Researcher: The site on HlyU, a transcriptional activator from Maritalea, mixes acidic, basic and greasy side chains across strands and loops. How does a nanobody satisfy all of them at once?

Target: MSFFKKLFGGGDKAESGPKILGETTVEGLRIVAIEMRAGQEYQLCGRIERTHENGDMDAVQFIRADKLTSADMAEKATLAKGEQIIRERGKTLFDGGENV

Starting nanobody: QVQLQESGGGLVQPGGSLRLSCAASGLTSSIFAMGWFRQAPGKEREFVAMIIVFGGNTDYADSVKGRFTISRDNGKNTVYLQMDSLKPEDTAVYYCAANYRGTDNFSPAEQYNSWGQGTQVTVSS

In silico complex, binder last:
């Protein structure tokens, strides 16, 4: 029986596959919390997206040195950071490079 | 719009290696993840591997784990599939694909917004 069908085998090690920890929408922008493992911790890693009417997407990513001890904490911290970035950058959020 | 171009396919003996490349152009800032799929004659297109552009997280189909490695060129929108220990069952057309919106599951082909034309890989004695 592959461990994939047995939910991690009860541990966090050796799990592969990218995950989205959560998402939210703030002022019409999608914030996505991305799982980025740093040993047994989670690094603060996210993306903010704006989808245009024609289906094209503007996106910026943000990564911080902060490390969180659980996926739940990483999700919450990442979504909060994304909202802070939206508030601080305002209209210029997508005017610069892809990293904020 | 994102355009994808594969290269690196060919004929190789069992146990051999190939490296596929996929170059993305156009609105590449839209890309969340890039992946490889393959389709053998008479079979459905199946997931092979994927990489998230931001941070480099990867996933692989069970059938290729430990033999195939996906990677990305920093500063360029090019991904590679290093295929080692090739077997006859790896014979297929390999397609590059790009996903724009993140998802919990990157295996379904329906999650990908843009596709290349494919490159043939043939593993035969």
């Amino acid at each position: 029986m592959s461990f994939f069908k047995k939910l991690f085998g009860g541990g966090d090690k050796a799990e592969s596959g990218p995950k989205i920890l959560g998402e939210t929408t703030v002022e019409g922008l999608r914030i996505v919390a991305i799982e980025m493992r740093a040993g047994q911790e989670y690094q603060l890693c996210g993306r903010i997206e704006r989808t245009h009417e024609n289906g094209d997407m503007d996106a910026v990513q943000f990564i911080r040195a902060d490390k969180l001890t659980s996926a739940d904490m990483a999700e919450k911290a990442t979504l909060a950071k994304g909202e802070q970035i939206i508030r601080e950058r305002g209209k210029t959020l997508f005017d610069g490079g892809e990293n904020v | 719009q994102v355009q994808l171009q594969e290269s690196g396919g060919g004929l190789v003996q069992p146990g051999g290696s190939l490296r596929l490349s996929c170059a993305a152009s156009g609105l590449t800032s839209s890309i969340f993840a890039m992946g490889w799929f393959r389709q053998a004659p008479g079979k459905e297109r199946e997931f092979v591997a994927m990489i998230i552009v931001f941070g480099g997280n990867t996933d692989y189909a069970d059938s290729v784990k430990g033999r195939f490695t996906i990677s990305r060129d920093n500063g360029k929108n090019t991904v590679y599939l290093q295929m080692d220990s090739l077997k006859p069952e790896d014979t297929a057309v390999y397609y590059c694909a790009a996903n724009y919106r993140g998802t919990d599951n990157f295996s379904p082909a329906e999650q990908y917004n843009s596709w290349g034309q494919g490159t043939q890989v043939t593993v035969s004695s």

Modeller: Every structure and binding change here is a computed prediction, with no laboratory measurement behind it. Numbering runs sequentially along each chain, without an antibody scheme. Substitutions are always in the binder, and each variant is compared with the parent sequence, the best design so far.

Researcher: In CDR3, D104 only grazes target P18 and I20. Could D104S boost binding?

Modeller: No, binding likely stays level. The serine finds no lasting partner, and the aspartate apparently contributes little. The parent keeps D104.

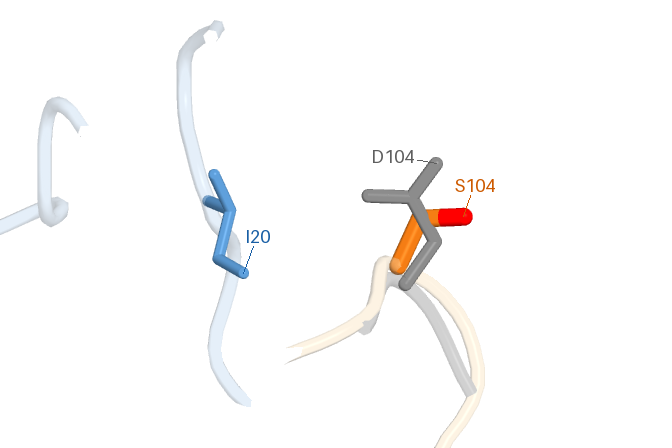
D104S beside target I20, with the old side chain gray, the new one orange and target residues blue. In every panel, a dashed line is a polar contact in that particular model; the description keeps to bonds found in a majority of the models.

Researcher: L27 in CDR1 rests against target D56. Is the effect of L27K positive, negative or null?

Modeller: Positive, in the prediction, so K27 joins the parent. It forms a salt bridge with target D58 and a hydrogen bond to the M57 backbone. This acidic stretch probably suits a cation better than a hydrocarbon.

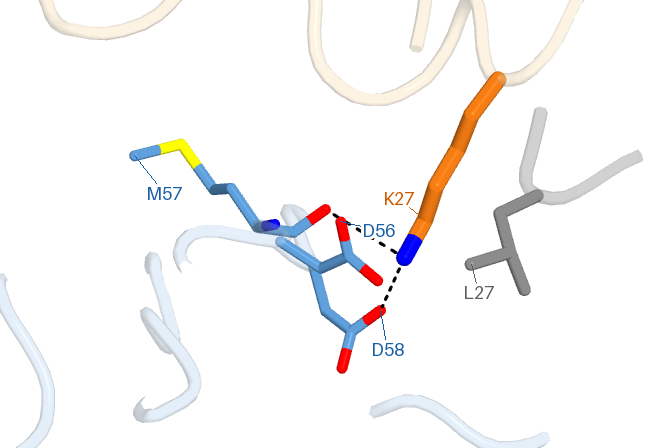
L27K with target D56, M57 and D58.

Researcher: R101 in CDR3 lies against target M57 and R30, despite sharing R30's charge. If we make R101F, do we lose affinity?

Modeller: Yes, predicted affinity falls sharply, and no reliable binding pose emerges. Target E23 and E49 are nearby, so the positive charge may be worth more than the repulsion costs.

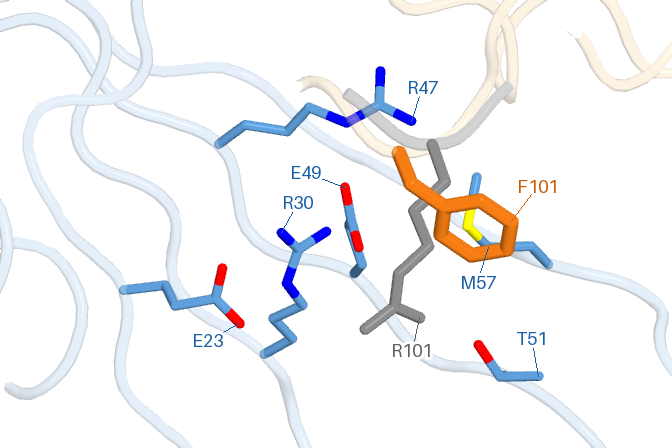
R101F with target E23, R30, E49 and M57.

Researcher: M50 in CDR2 just brushes target K19. How does M50R compare with the parent?

Modeller: It probably underperforms. The arginine gains no stable contact, the pose shifts, and hydrogen bonds from binder N57 to target E35 and binder G102 to target R30 disappear. A bulky cation may sit poorly near the lysine.

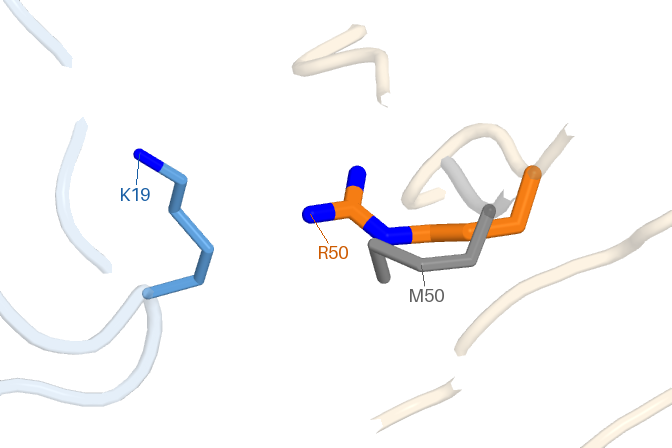
M50R with target K19.

Researcher: I31 skims target R47, F54 lies against target C45, Q61, F62 and I63, and D59 skims target S16 and K19. Say we engineer I31T+F54N+D59N. Gain, loss or no real change?

Modeller: A predicted loss. T31 still skims R47, N59 meets target G17 and P18, and N54 hydrogen-bonds to Q61 but leaves the other neighbours. Lost nonpolar packing is a plausible cause, though no substitution is isolated.

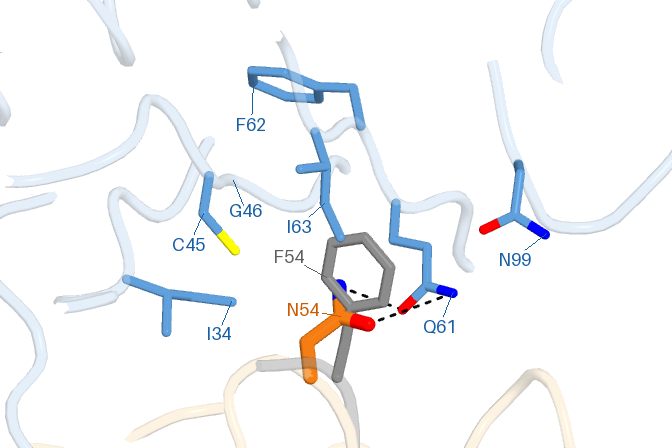
F54N with target C45, Q61, F62 and I63.

Researcher: S30 hydrogen-bonds with target R47 and M57. I52 and N57 touch target K19, and N57 also bonds to the target's E35 backbone. S30G+I52L+N57G: keep or toss?

Modeller: Toss; predicted binding is far worse, with no dependable pose. The glycines remove polar side chains and may loosen CDR1 and CDR2, but the blame cannot be divided.

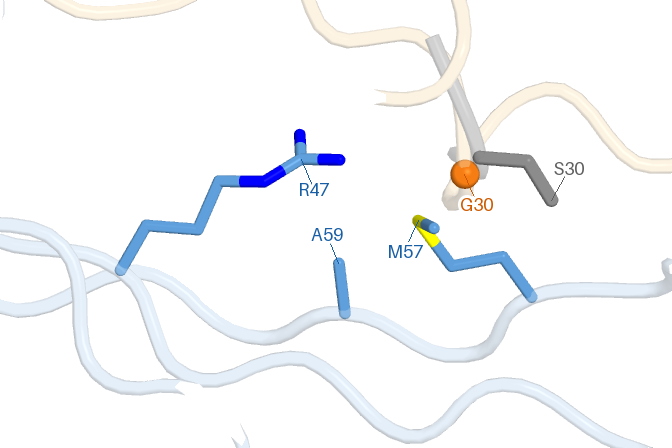
S30G with target R47, M57 and A59.

Researcher: Y100 in CDR3 hydrogen-bonds to target R47 through its backbone. Could Y100H strengthen binding?

Modeller: No, it likely stays about the same, so Y100 remains. Histidine preserves that bond, which presumably needs the main chain in place more than a particular ring.

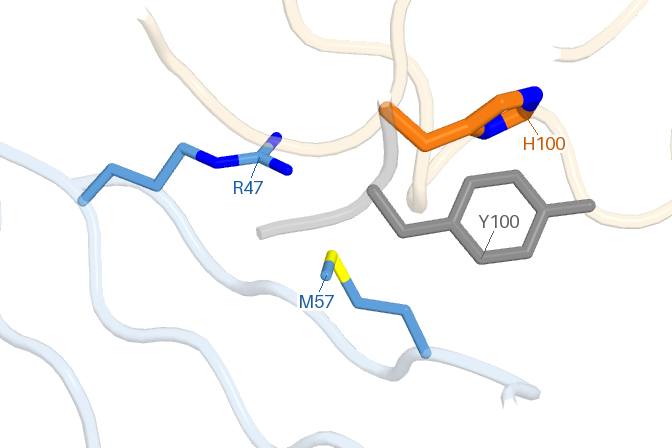
Y100H with target R47 and M57.

Researcher: F54 covers the target patch around C45 and Q61, and R101 lies on target R30 and M57. Is F54H+R101L positive, negative or null?

Modeller: Strongly negative in the model, which cannot place the binder with confidence. Losing the arginine may be enough, as with R101F, so this says little about histidine.

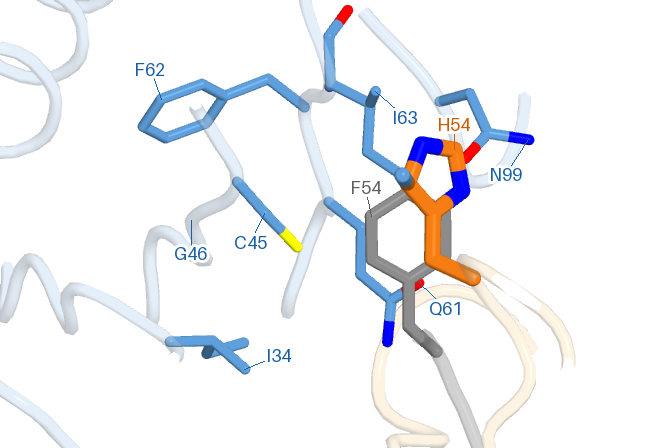
F54H with target C45, Q61, F62 and I63.

Researcher: S30 in CDR1 bonds to target R47 through its own backbone, and also to the target's M57 backbone. Does S30Q cost us affinity?

Modeller: No, we are predicted to gain it, and Q30 enters the parent. Glutamine retains those bonds and also nestles against M57, so its extra length probably adds packing without sacrificing polarity.

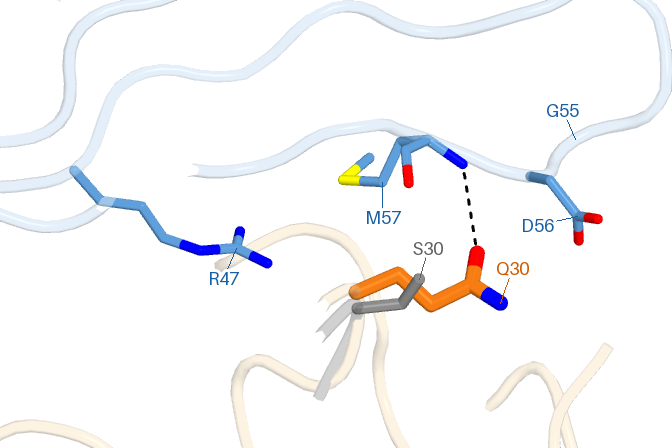
S30Q with target R47, D56 and M57.

Researcher: F54 still touches target C45, Q61, F62 and I63, while E110 has no regular partner. Evaluate F54I+E110K against the parent.

Modeller: It probably outperforms the parent, and both substitutions carry forward. I54 trades target F62 for I34, while K110 stays out of contact. Isoleucine may fit this largely nonpolar patch well, or the charge reversal may act indirectly; the two cannot be separated.

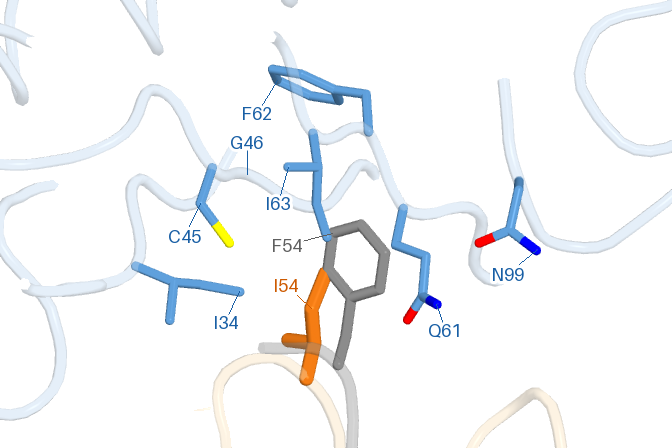
F54I with target I34, C45, Q61 and I63.

Researcher: N57 in CDR2 leans on target K19 and hydrogen-bonds to the target's E35 backbone. Say we introduce N57D. Gain, loss or no real change?

Modeller: A large predicted loss, with no trustworthy pose. Asparagine can donate a hydrogen bond to a backbone carbonyl, whereas aspartate cannot and brings negative charge near E35. That may outweigh any attraction to K19.

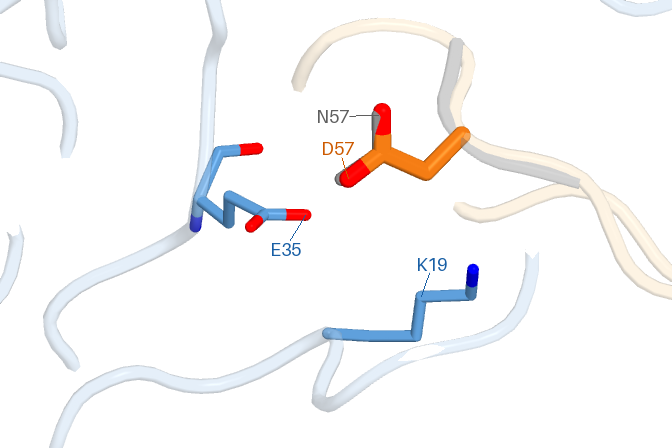
N57D, overlaid on the parent's pose, with target K19 and E35.

Researcher: I54 contacts target I34, C45, Q61 and I63. G55 hardly reaches target M36, and D104 hardly reaches target I20. I54F+G55I+D104S: keep or toss?

Modeller: Keep all three; predicted binding improves. F54 sits on C45 and Q61, I55 presses against M36, and S104 hydrogen-bonds to the backbone of target K19 and I20. Binder G102 also gains a backbone bond to target E49. The added packing and bonds could both help, but D104S alone was neutral in an earlier parent, and no single substitution can take the credit.

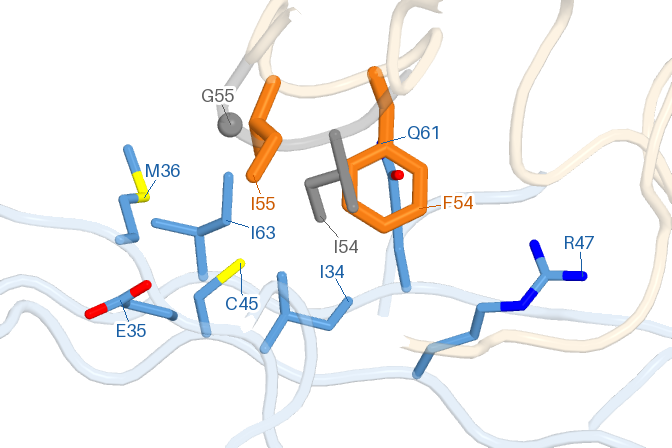
I54F+G55I with target I34, M36, C45 and Q61.

Researcher: With F54 back on target C45 and Q61, could F54Y boost binding?

Modeller: No, it likely reduces it. Tyrosine keeps those contacts and reaches target I63, while binder S104 loses its bond to target K19. The hydroxyl may be awkward here, though the contacts give no clear explanation.

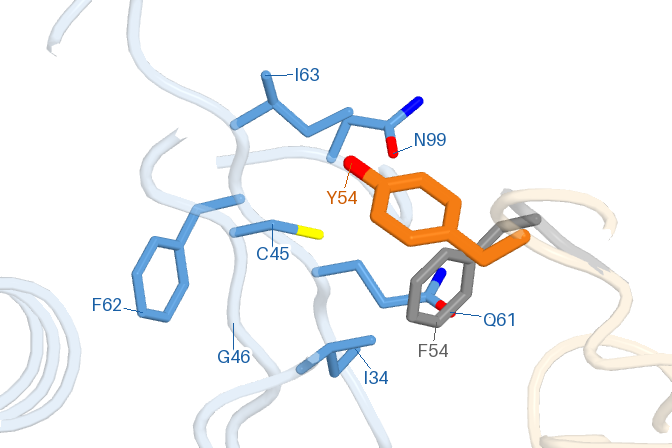
F54Y with target C45, Q61 and I63.

Researcher: In CDR1, S29 touches target E98, and F32 sits against target I20, I34 and R47. Is S29R+F32I positive, negative or null?

Modeller: Very negative, by the prediction. R29 keeps E98 and bonds to the target's G96 backbone, while I32 touches only target P18 and R47. The pose moves, and binder K27 swaps its salt bridge from target D58 to D56. Losing the ring may unseat the loop, but R29 could contribute.

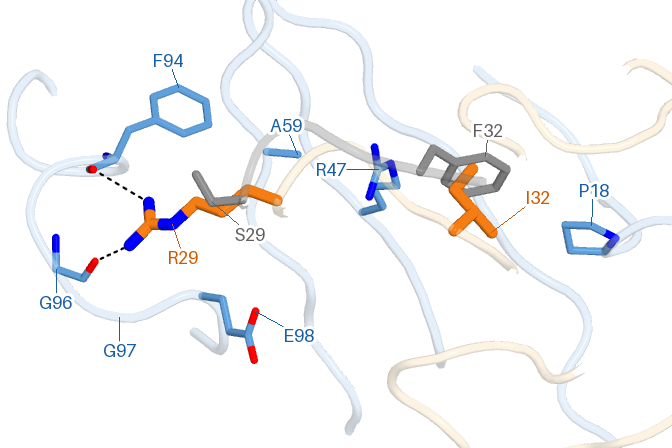
S29R+F32I with target P18, R47, G96 and E98.

Researcher: Take that ring by itself, against target I20, I34 and R47. If we make F32M, do we lose affinity?

Modeller: Yes, modelled affinity falls. Methionine holds I34 and R47 but lets go of I20, and binder R101 loses a salt bridge with target E23. A flexible chain seems to fill this space less well than a broad ring.

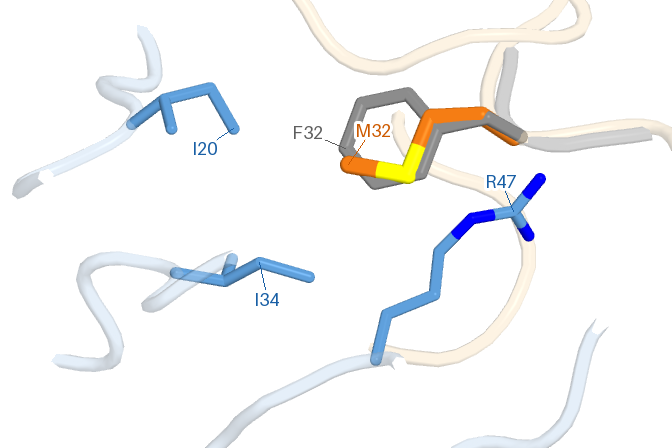
F32M with target I20, I34 and R47.

Researcher: And how does F32S compare with the parent at the same spot?

Modeller: It probably underperforms by a wide margin. Serine scarcely meets target R47, and binder S104 loses its bonds to target K19 and I20. Together with methionine, this suggests the position needs nonpolar bulk.

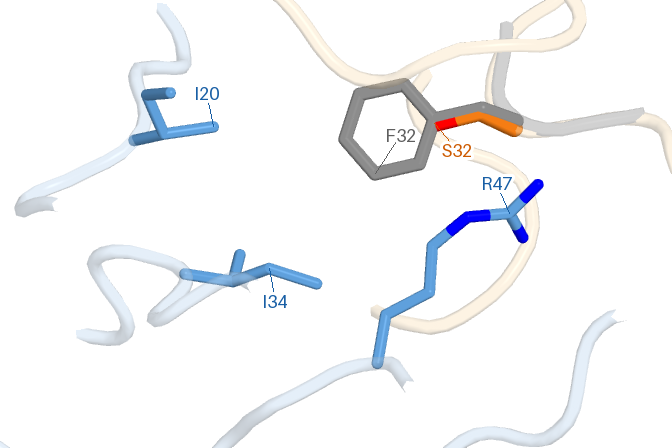
F32S with target I20, I34 and R47.

Researcher: D59 grazes target K19. Y100 touches target M57 and bonds through its backbone to target R47, as G102 does to target R30 and E49. Say we engineer D59E+Y100P+G102R. Gain, loss or no real change?

Modeller: A heavy predicted loss, and the binder has no credible placement. Proline lacks a backbone NH and restricts the chain, while arginine may crowd the glycine's space. Either could disrupt CDR3's bonding, though neither is isolated.

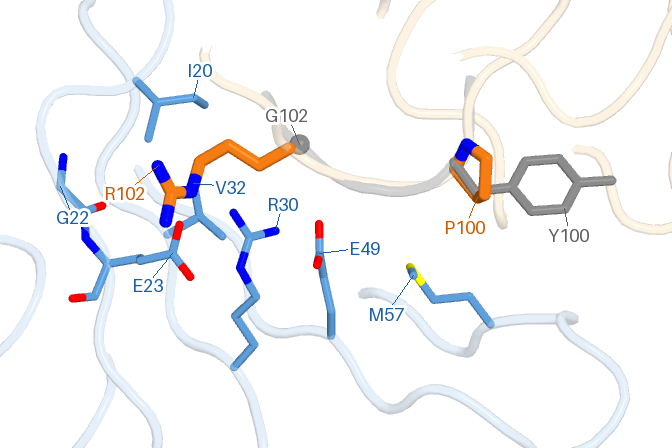
Y100P and G102R, overlaid on the parent's pose, with target R30, E49 and M57.

Researcher: Y100 meets target R47 and M57, R101 pairs with target E23 beside R30, and S104 bonds to the target backbone at K19 and I20. Y100R+R101W+S104E: keep or toss?

Modeller: Toss; binding is expected to worsen greatly, and the pose is left uncertain. Every variant replacing R101 fares this way, although a cation near R47 or a bulkier acid at binder position 104 could also hurt.

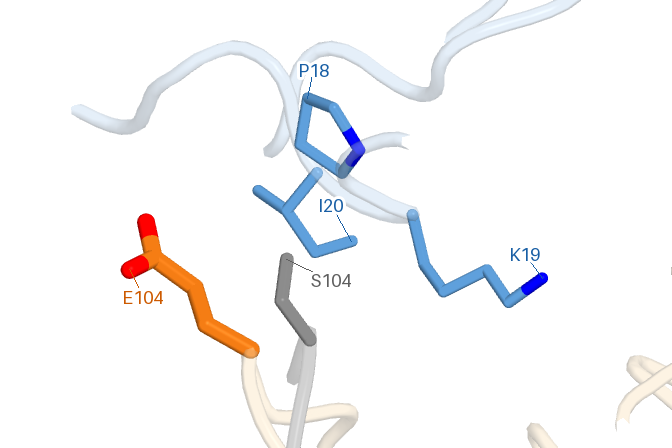
S104E, overlaid on the parent's pose, with target P18, K19 and I20.

Researcher: Which design comes out best overall?

Modeller: The one carrying L27K+S30Q+G55I+D104S+E110K, with F54 restored. It is predicted to bind far better than the start, with a confidently modelled interface.

Final nanobody: QVQLQESGGGLVQPGGSLRLSCAASGKTSQIFAMGWFRQAPGKEREFVAMIIVFIGNTDYADSVKGRFTISRDNGKNTVYLQMDSLKPEDTAVYYCAANYRGTSNFSPAKQYNSWGQGTQVTVSS

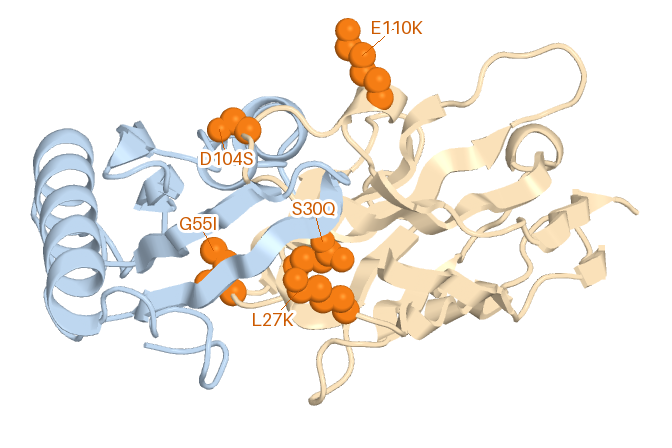
The final complex, with the target pale blue, the binder pale orange and side chains that differ from the start as orange spheres.

Researcher: So what does this target want from a binder?

Modeller: In CDR1, the predictions favor lysine at 27 for target D58, glutamine at 30 along target M57, and phenylalanine at 32 against target I20, I34 and R47. In CDR2, they favor nonpolar side chains at 54, over target C45 and Q61, and perhaps at 55, against target M36. In CDR3, they favor arginine at 101 near target E23, with the backbone at 100 and 102 free to bond to target R47, R30 and E49. Serine at 104 suits the target's K19 and I20 backbone, though its benefit, like that of K110, appears only in combination.

They argue against shrinking binder F32, replacing R101 with a hydrophobic residue, adding a hydroxyl to F54, and placing arginine at 50 or aspartate at 57.